# Mutating a minibinder against a ferredoxin-type domain

The target is a 2Fe-2S ferredoxin-type domain-containing protein.

Target sequence: MPTVQLTVQTREGQSLNISVESGDILRTVLMAEKVDLYTTWGKVWQCGGVGNCGTCIVEVRDGAELLSERTPVEKKKLSGKPATWRLACQTLVGDGESTGVVTIATKPQQ

Starting binder sequence: SLEFDRHVKEVEKIFEEIDKIFDKIKKILKKLKKKLGGNDKLIDKLLYIVDKAQMINSYLLLLFRKLVIKIKAAN

Structure prediction before any mutation:
């Protein structure tokens, strides 16, 4: 299984690199690495990763072509938000064949 | 193969069509709720359940895509 390099830029200015197995769910990868994905509001209203609450938002800064297509729920929950925003719980990293670098930012603000 | 890719696209389209059906059901239930004065607990429960079913459909699409990746990697 090919790997994708995920660069995570936190709100605190930290940057970390995670080697992701192609086809893994982005939220699962971030939680396993203990990345602080949720705002205070999001921690209260977590939906368990099914896209219900719309609080697992990340901004894709580079490498969007290495991410899965938005799901119907994702499109609805992010309606009116920048096109670079994704729900981590609805996003697969990689396509099973491609390699490269994806850069995301946690807790994006408008 | 091209036949496999065509079947994958057909399945993904089915998930999208199911999502649109749930949108229609929710729209109708919201209209009925308005006719009943906007405060009907049964319609609220139906809207909640339909909304959850719609989210499960989206999650199943995500799992289907993950399965496709796994199959392609095995070949």
């Amino acid at each position: 299984m090919p790997t994708v390099q995920l660069t995570v830029q936190t709100r605190e200015g930290q940057s970390l690199n995670i080697s992701v197995e192609s086809g893994d769910i982005l939220r699962t990868v971030l939680m396993a690495e203990k990345v602080d994905l949720y705002t205070t509001w999001g921690k209260v209203w977590q939906c368990g990763g099914v896209g219900n609450c719309g609080t697992c938002i990340v901004e894709v800064r580079d490498g969007a072509e290495l991410l899965s297509e938005r799901t119907p729920v994702e499109k609805k929950k992010l309606s009116g938000k920048p096109a670079t925003w994704r729900l981590a719980c609805q996003t697969l990293v990689g396509d099973g064949e491609s390699t490269g670098v994806v850069t995301i930012a946690t807790k994006p603000q408008q | 193969s091209l036949e496999f890719d065509r079947h994958v696209k057909e399945v993904e389209k089915i998930f999208e069509e199911i999502d649109k059906i749930f949108d229609k059901i929710k729209k109708i239930l919201k209209k009925l709720k308005k006719k009943l004065g906007g405060n009907d607990k049964l319609i609220d429960k139906l809207l909640y359940i339909v909304d959850k079913a719609q989210m499960i459909n989206s999650y199943l699409l995500l799992l289907f895509r993950k399965l496709v990746i796994k199959i392609k990697a095995a070949n």

Every structure and binding effect described here is predicted by computation, not measured.

## Mutant 1

What happens when the binder changes Lys52 to His, Leu61 to Trp and Ile69 to Arg? Lys52 has no steady partner, Leu61 grazes target Pro72, and Ile69 rests against target Gly23 and Asp95.

The calculation disfavors the combination, so the starting design remains the incumbent. No reliable binding pose emerges, and no single mutation can be blamed.

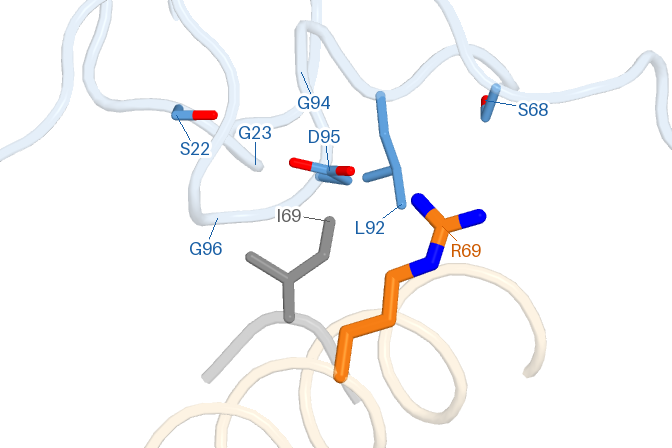
Ile69 to Arg near target Gly23 and Asp95, with the old side chain gray, the new one orange and target residues blue. Each close-up shows one of several predicted models, with close polar atoms joined by dashes; the text goes by what most predictions agree on, which may be fewer bonds.

## Mutant 2

How does the binder fare with Met55 to Asn, Lys66 to Arg and Ile69 to Val? Met55 touches target Asn52, and Ile69 touches target Gly23 and Asp95. Lys66 hydrogen-bonds to the target's Gly23 backbone and forms a salt bridge with its Asp24.

The modelled interface improves, and this mutant becomes the incumbent. Asn55 touches target Val73, Arg66 keeps the lysine's interactions while adding target Leu92, and Val69 adds target Ser22. Binder Lys72 and Ala73 also reach target Glu97 and Gly96, respectively. The second helix may sit more snugly, but the mutations share the credit.

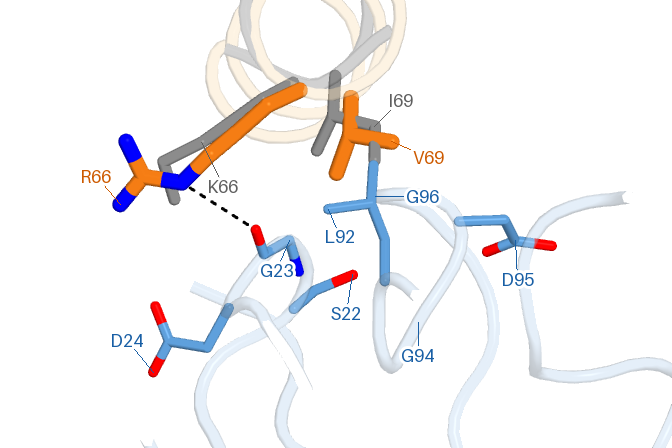
Ile69 to Val and Lys66 to Arg beside target Ser22, Gly23, Asp24, Leu92 and Asp95.

## Mutant 3

What does Asp19 to Trp do in the binder's first helix? Asp19 lies against target Pro72 and forms a salt bridge with target Lys76.

This mutation is predicted to strengthen binding and is carried forward. Trp19 covers the target's Pro72, Val73 and Lys76. Binder Asp51 gains a hydrogen bond to target Asn52, while binder Ser58 leaves target Val73. A broad ring over proline, valine and the hydrocarbon stem of lysine probably buries enough nonpolar surface to repay the lost salt bridge.

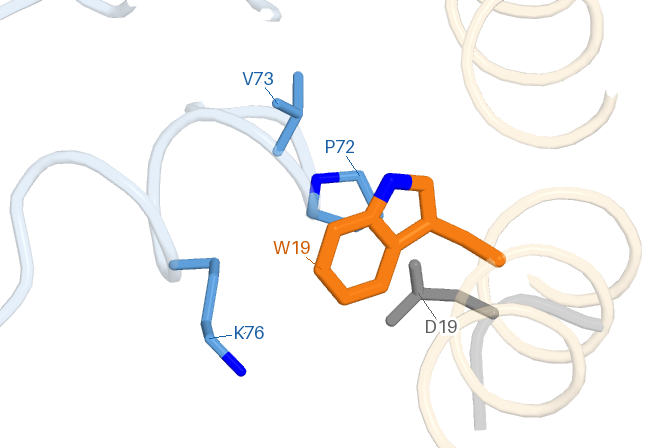
Asp19 to Trp beside target Pro72, Val73 and Lys76.

## Mutant 4

What follows from Leu62 to Phe? Leu62, in the binder's second helix, nestles against target Ile25, Gln90 and Leu92.

The calculation strongly disfavors it. The mutant finds no dependable pose. Both side chains are hydrophobic, so the likely issue is shape: a rigid ring may fit poorly where a branched leucine sits well.

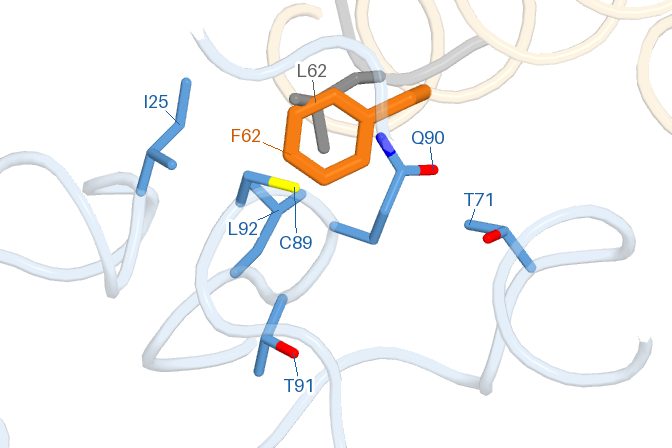
Leu62 to Phe among target Ile25, Gln90 and Leu92.

## Mutant 5

What is the effect of Trp19 to Val? The binder's tryptophan spans target Pro72, Val73 and Lys76.

Binding is predicted to weaken sharply. Of these target residues, Val19 reaches only Pro72, and binder Asp51 loses its hydrogen bond. Being nonpolar seems insufficient here without the size to cover the patch.

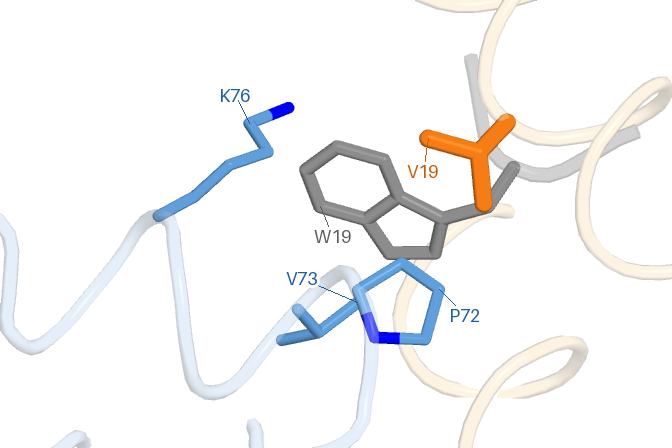
Trp19 to Val beside target Pro72, Val73 and Lys76.

## Mutant 6

How does the interface respond to Asn55 to Phe? In the incumbent, Asn55 lies against target Val50 and Asn52.

The modelled interface deteriorates greatly. Phe55 touches the same residues, but the hydrogen bond from binder Asp51 to target Asn52 disappears. The bulky ring may disturb the polar contacts around this target loop.

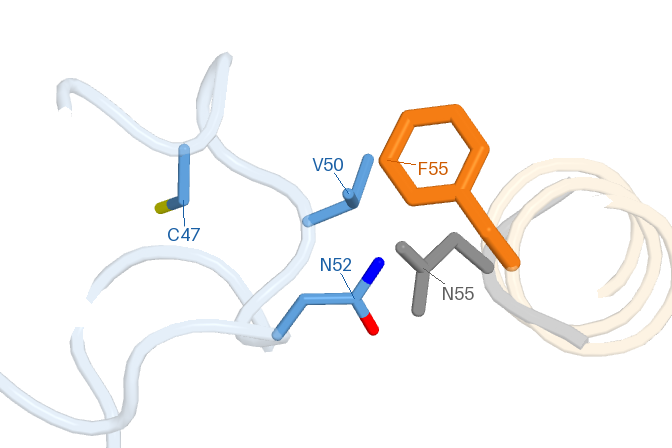
Asn55 to Phe near target Cys47, Val50 and Asn52.

## Mutant 7

What if Asn55 to Phe comes with Asp23 to Glu and Asp40 to Ser? Asn55 touches target Val50 and Asn52, Asp23 pairs with target Lys76, and Asp40, in the binder's loop, has no lasting target contact.

This set is heavily disfavored by the calculation. Glu23 keeps the salt bridge, Ser40 remains unengaged, and Phe55 adds target Gly51. Binder Lys70 gains contacts, but binder Asp51 and Arg66 lose hydrogen bonds. Given mutant 6, Phe55 could account for the decline.

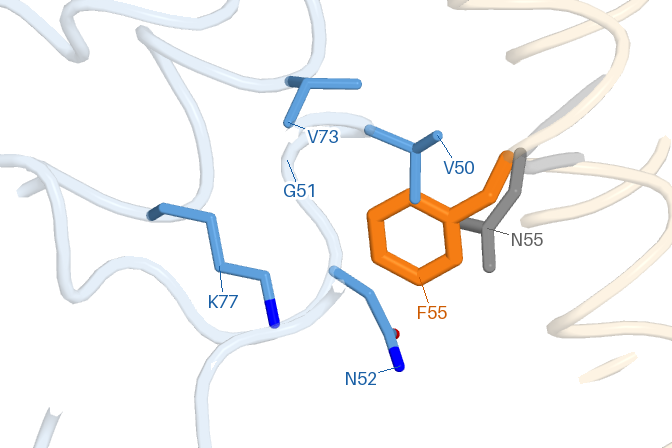
Asn55 to Phe near target Val50, Gly51 and Asn52.

## Mutant 8

Does Ala73 to Gly make a difference? Ala73, near the binder's C-terminus, touches target Met1 and Gly96.

Predicted binding is essentially unchanged, and the incumbent stays. Gly73 only brushes those residues, suggesting that the alanine's methyl group contributes little.

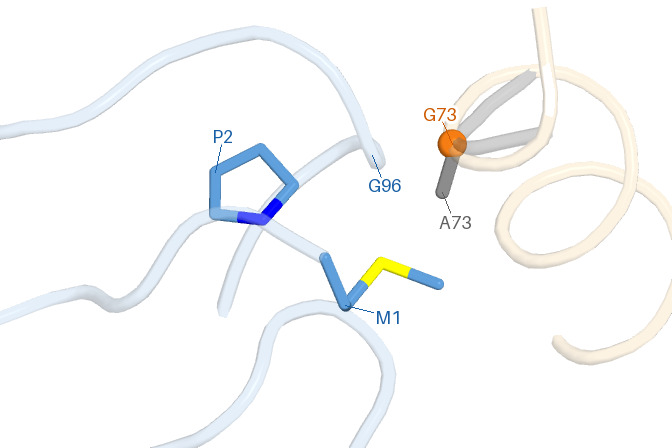
Ala73 to Gly near target Met1, Pro2 and Gly96.

## Mutant 9

What comes of Arg65 to Asn? The binder's arginine hydrogen-bonds to the backbone of target Glu69.

The mutation is predicted to weaken binding severely, and no trustworthy pose remains. Asparagine can donate hydrogen bonds, but it is uncharged and probably too short to reach this backbone.

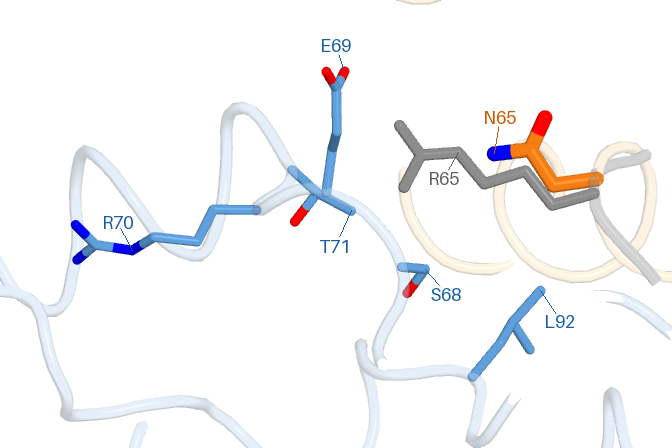
Arg65 to Asn beside target Ser68, Glu69 and Arg70.

## Mutant 10

And Arg65 to Leu? This puts a hydrophobic side chain in place of the same hydrogen-bond donor to target Glu69.

Again the calculation strongly disfavors the mutant, whose placement is uncertain. Leucine's side chain cannot form hydrogen bonds, so both substitutions point to a need for a long, charged donor.

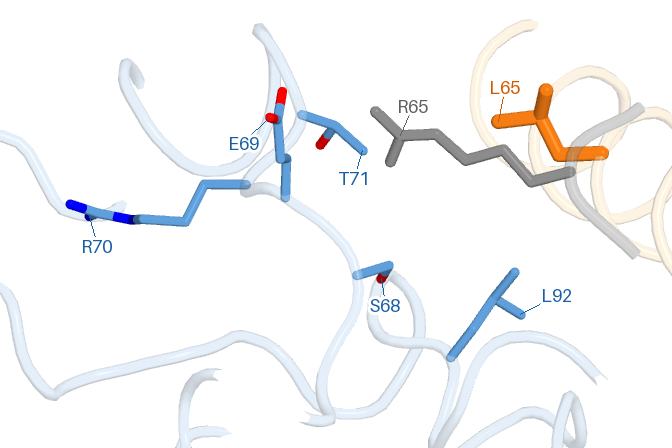
Arg65 to Leu beside target Glu69, Thr71 and Leu92.

## Mutant 11

Where do Lys27 to Arg, Arg65 to Gln and Lys72 to Arg lead? Lys27 sits near the like-charged target Lys76, Arg65 bonds to the target's Glu69 backbone, and Lys72 leans on target Glu97.

The modelled interface deteriorates drastically, leaving no reliable pose. Losing Arg65 is the likeliest cause, given mutants 9 and 10, though the other mutations may contribute.

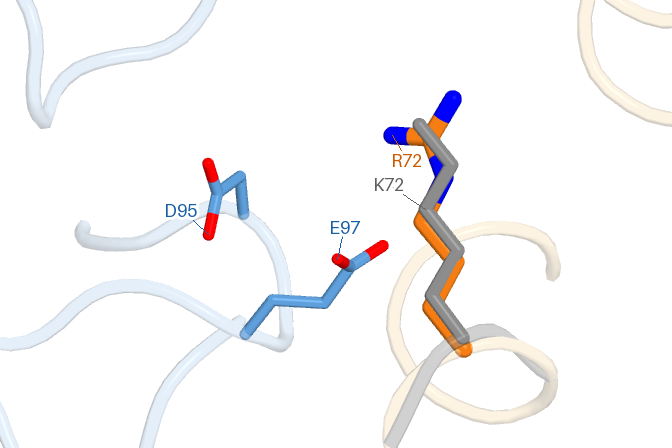
Lys72 to Arg near target Asp95 and Glu97.

## Mutant 12

How do Trp19 to Phe, Lys27 to His and Lys72 to Ser act together? Trp19 covers target Pro72, Val73 and Lys76, Lys27 is close to that same lysine, and Lys72 touches target Glu97.

Together they are predicted to weaken binding. Phe19 and Ser72 keep their predecessors' partners. His27 has no steady contact, and binder Lys26 now approaches target Lys76, so the repulsion may simply have moved. The smaller ring at 19 may also cost surface, but its effect is not isolated.

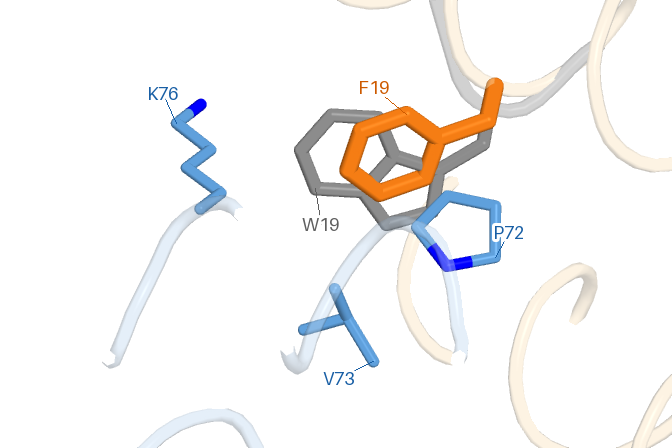
Trp19 to Phe beside target Pro72, Val73 and Lys76.

## Mutant 13

What about Lys72 to Phe alone? The binder's lysine lies along target Glu97.

The calculation disfavors the swap. Phe72 still touches that glutamate, so the contacts offer little explanation. A positive side chain may suit this acidic loop better than a neutral one.

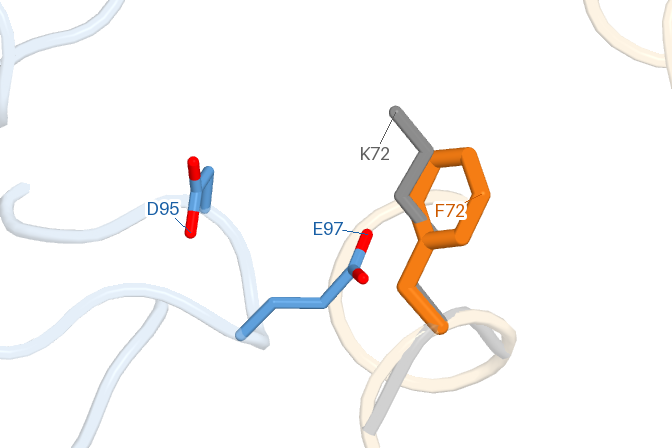
Lys72 to Phe near target Asp95 and Glu97.

## Mutant 14

What results from Tyr59 to Gln? In the incumbent, Tyr59 makes no steady contact with the target.

The calculation favors this mutant, which takes over as the incumbent. Gln59 settles against target Val50, while binder Asn55 stops packing against target Asn52 but hydrogen-bonds to it. A slimmer, flexible side chain may fit this loop more easily than a ring.

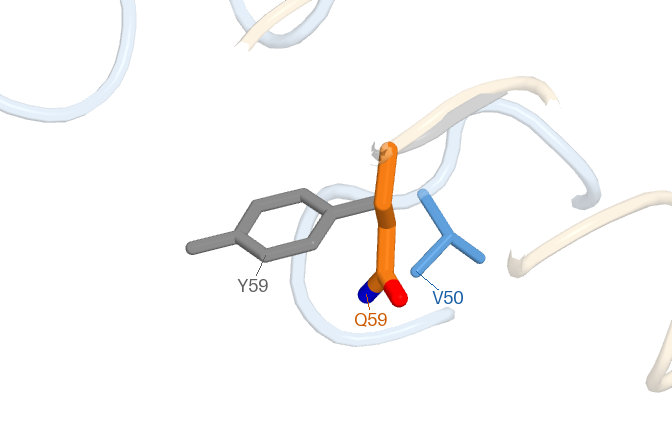
Tyr59 to Gln beside target Val50.

## Mutant 15

What do Glu16 to His, Leu42 to Phe and Ile43 to Leu bring? Glu16 rests on target Pro72 and forms a salt bridge with target Lys75. Binder Leu42 and Ile43 have no stable target partners.

The modelled interface deteriorates. His16 keeps the proline contact but loses the salt bridge, while Phe42 and Leu43 remain unengaged. The missing charge pair is a plausible cause.

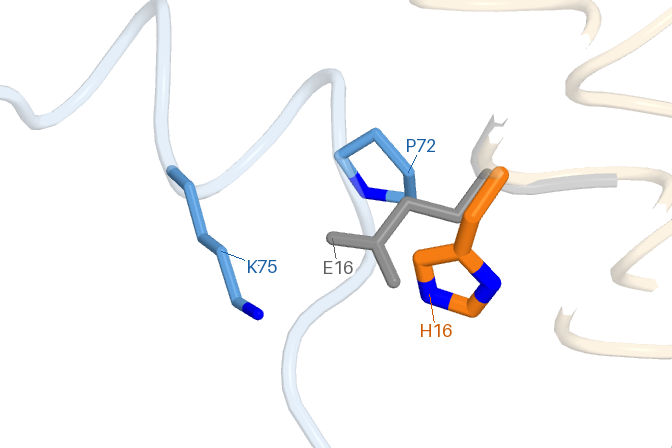
Glu16 to His beside target Pro72 and Lys75.

## Mutant 16

How does Leu62 to Phe behave now that the incumbent carries Gln59? Leu62 still sits among target Ile25, Gln90 and Leu92.

Predicted binding weakens substantially. This time Phe62 is placed against the same residues, but binder Glu16 loses its salt bridge and binder Leu61 leaves target Thr71. The larger ring may push the binder out of position.

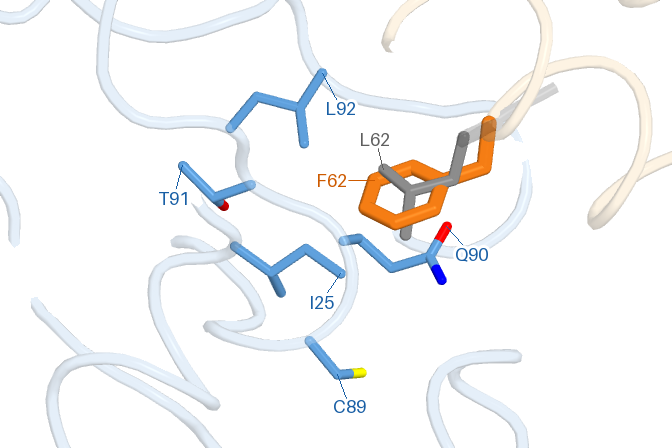
Leu62 to Phe among target Ile25, Cys89, Gln90 and Leu92.

## Mutant 17

What does Glu16 to His do by itself? The binder's glutamate touches target Pro72 and pairs with target Lys75.

It is strongly disfavored by the calculation. His16 retains only the proline contact, supporting the inference that the negative charge matters. The contacts do not explain why the decline is milder in mutant 15.

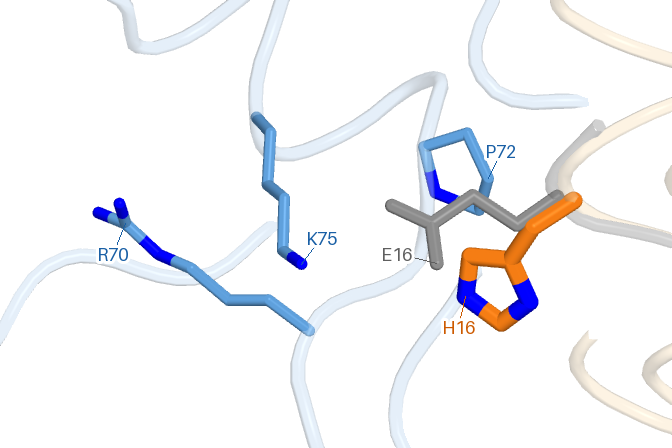
Glu16 to His near target Arg70, Pro72 and Lys75.

## Mutant 18

What happens with Glu16 to Met, Leu61 to Glu and Val69 to His? Glu16 engages target Pro72 and Lys75, Leu61 touches target Thr71, and Val69 fits against target Ser22, Gly23 and Asp95.

The modelled interface deteriorates steeply, with no credible pose. Methionine cannot form the salt bridge, Glu61 puts a charge at a packing position, and His69 adds bulk. Any of these could contribute.

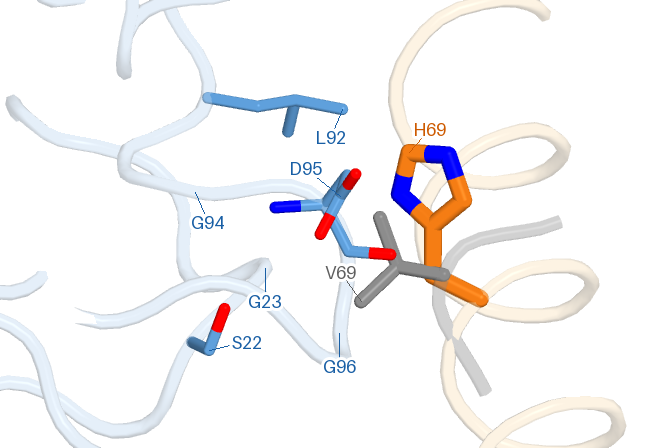
Val69 to His near target Ser22, Gly23 and Asp95.

## The resulting design

The best design overall is mutant 14, which carries Asp19 to Trp, Met55 to Asn, Tyr59 to Gln, Lys66 to Arg and Ile69 to Val. The calculation favors it over the starting design by a wide margin and models its interface with confidence.

Final binder sequence: SLEFDRHVKEVEKIFEEIWKIFDKIKKILKKLKKKLGGNDKLIDKLLYIVDKAQNINSQLLLLFRRLVVKIKAAN

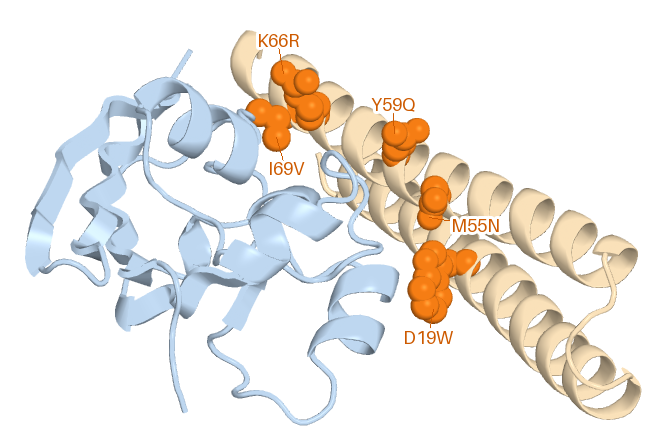
The whole final complex, with the target pale blue, the binder pale orange and side chains that differ from the start as orange spheres.

## What this target wants from a binder

On the binder's first helix, the predictions favor a broad aromatic residue at 19, with tryptophan the best tried, covering target Pro72, Val73 and Lys76. Acids flank it: Glu16 pairs with target Lys75, and Asp23 with target Lys76.

On the second helix, they favor leucine at 62 against target Ile25, Gln90 and Leu92, and arginine at 65 reaching the target's Glu69 backbone. Polar Asn55 and Gln59 suit the target's Val50 to Asn52 loop, and lysine is preferred at 72 beside target Glu97. Arg66 and Val69 fit around target Gly23, although they and Asn55 enter only as a group. Position 73 tolerates glycine.

The predictions argue against phenylalanine at binder positions 55, 62 and 72, a small side chain at 19, and removing the charge at 16 or 65. Added bulk appears to help on the patch around target Pro72, while elsewhere the calculation tends to favor compact packing and well-placed polar groups.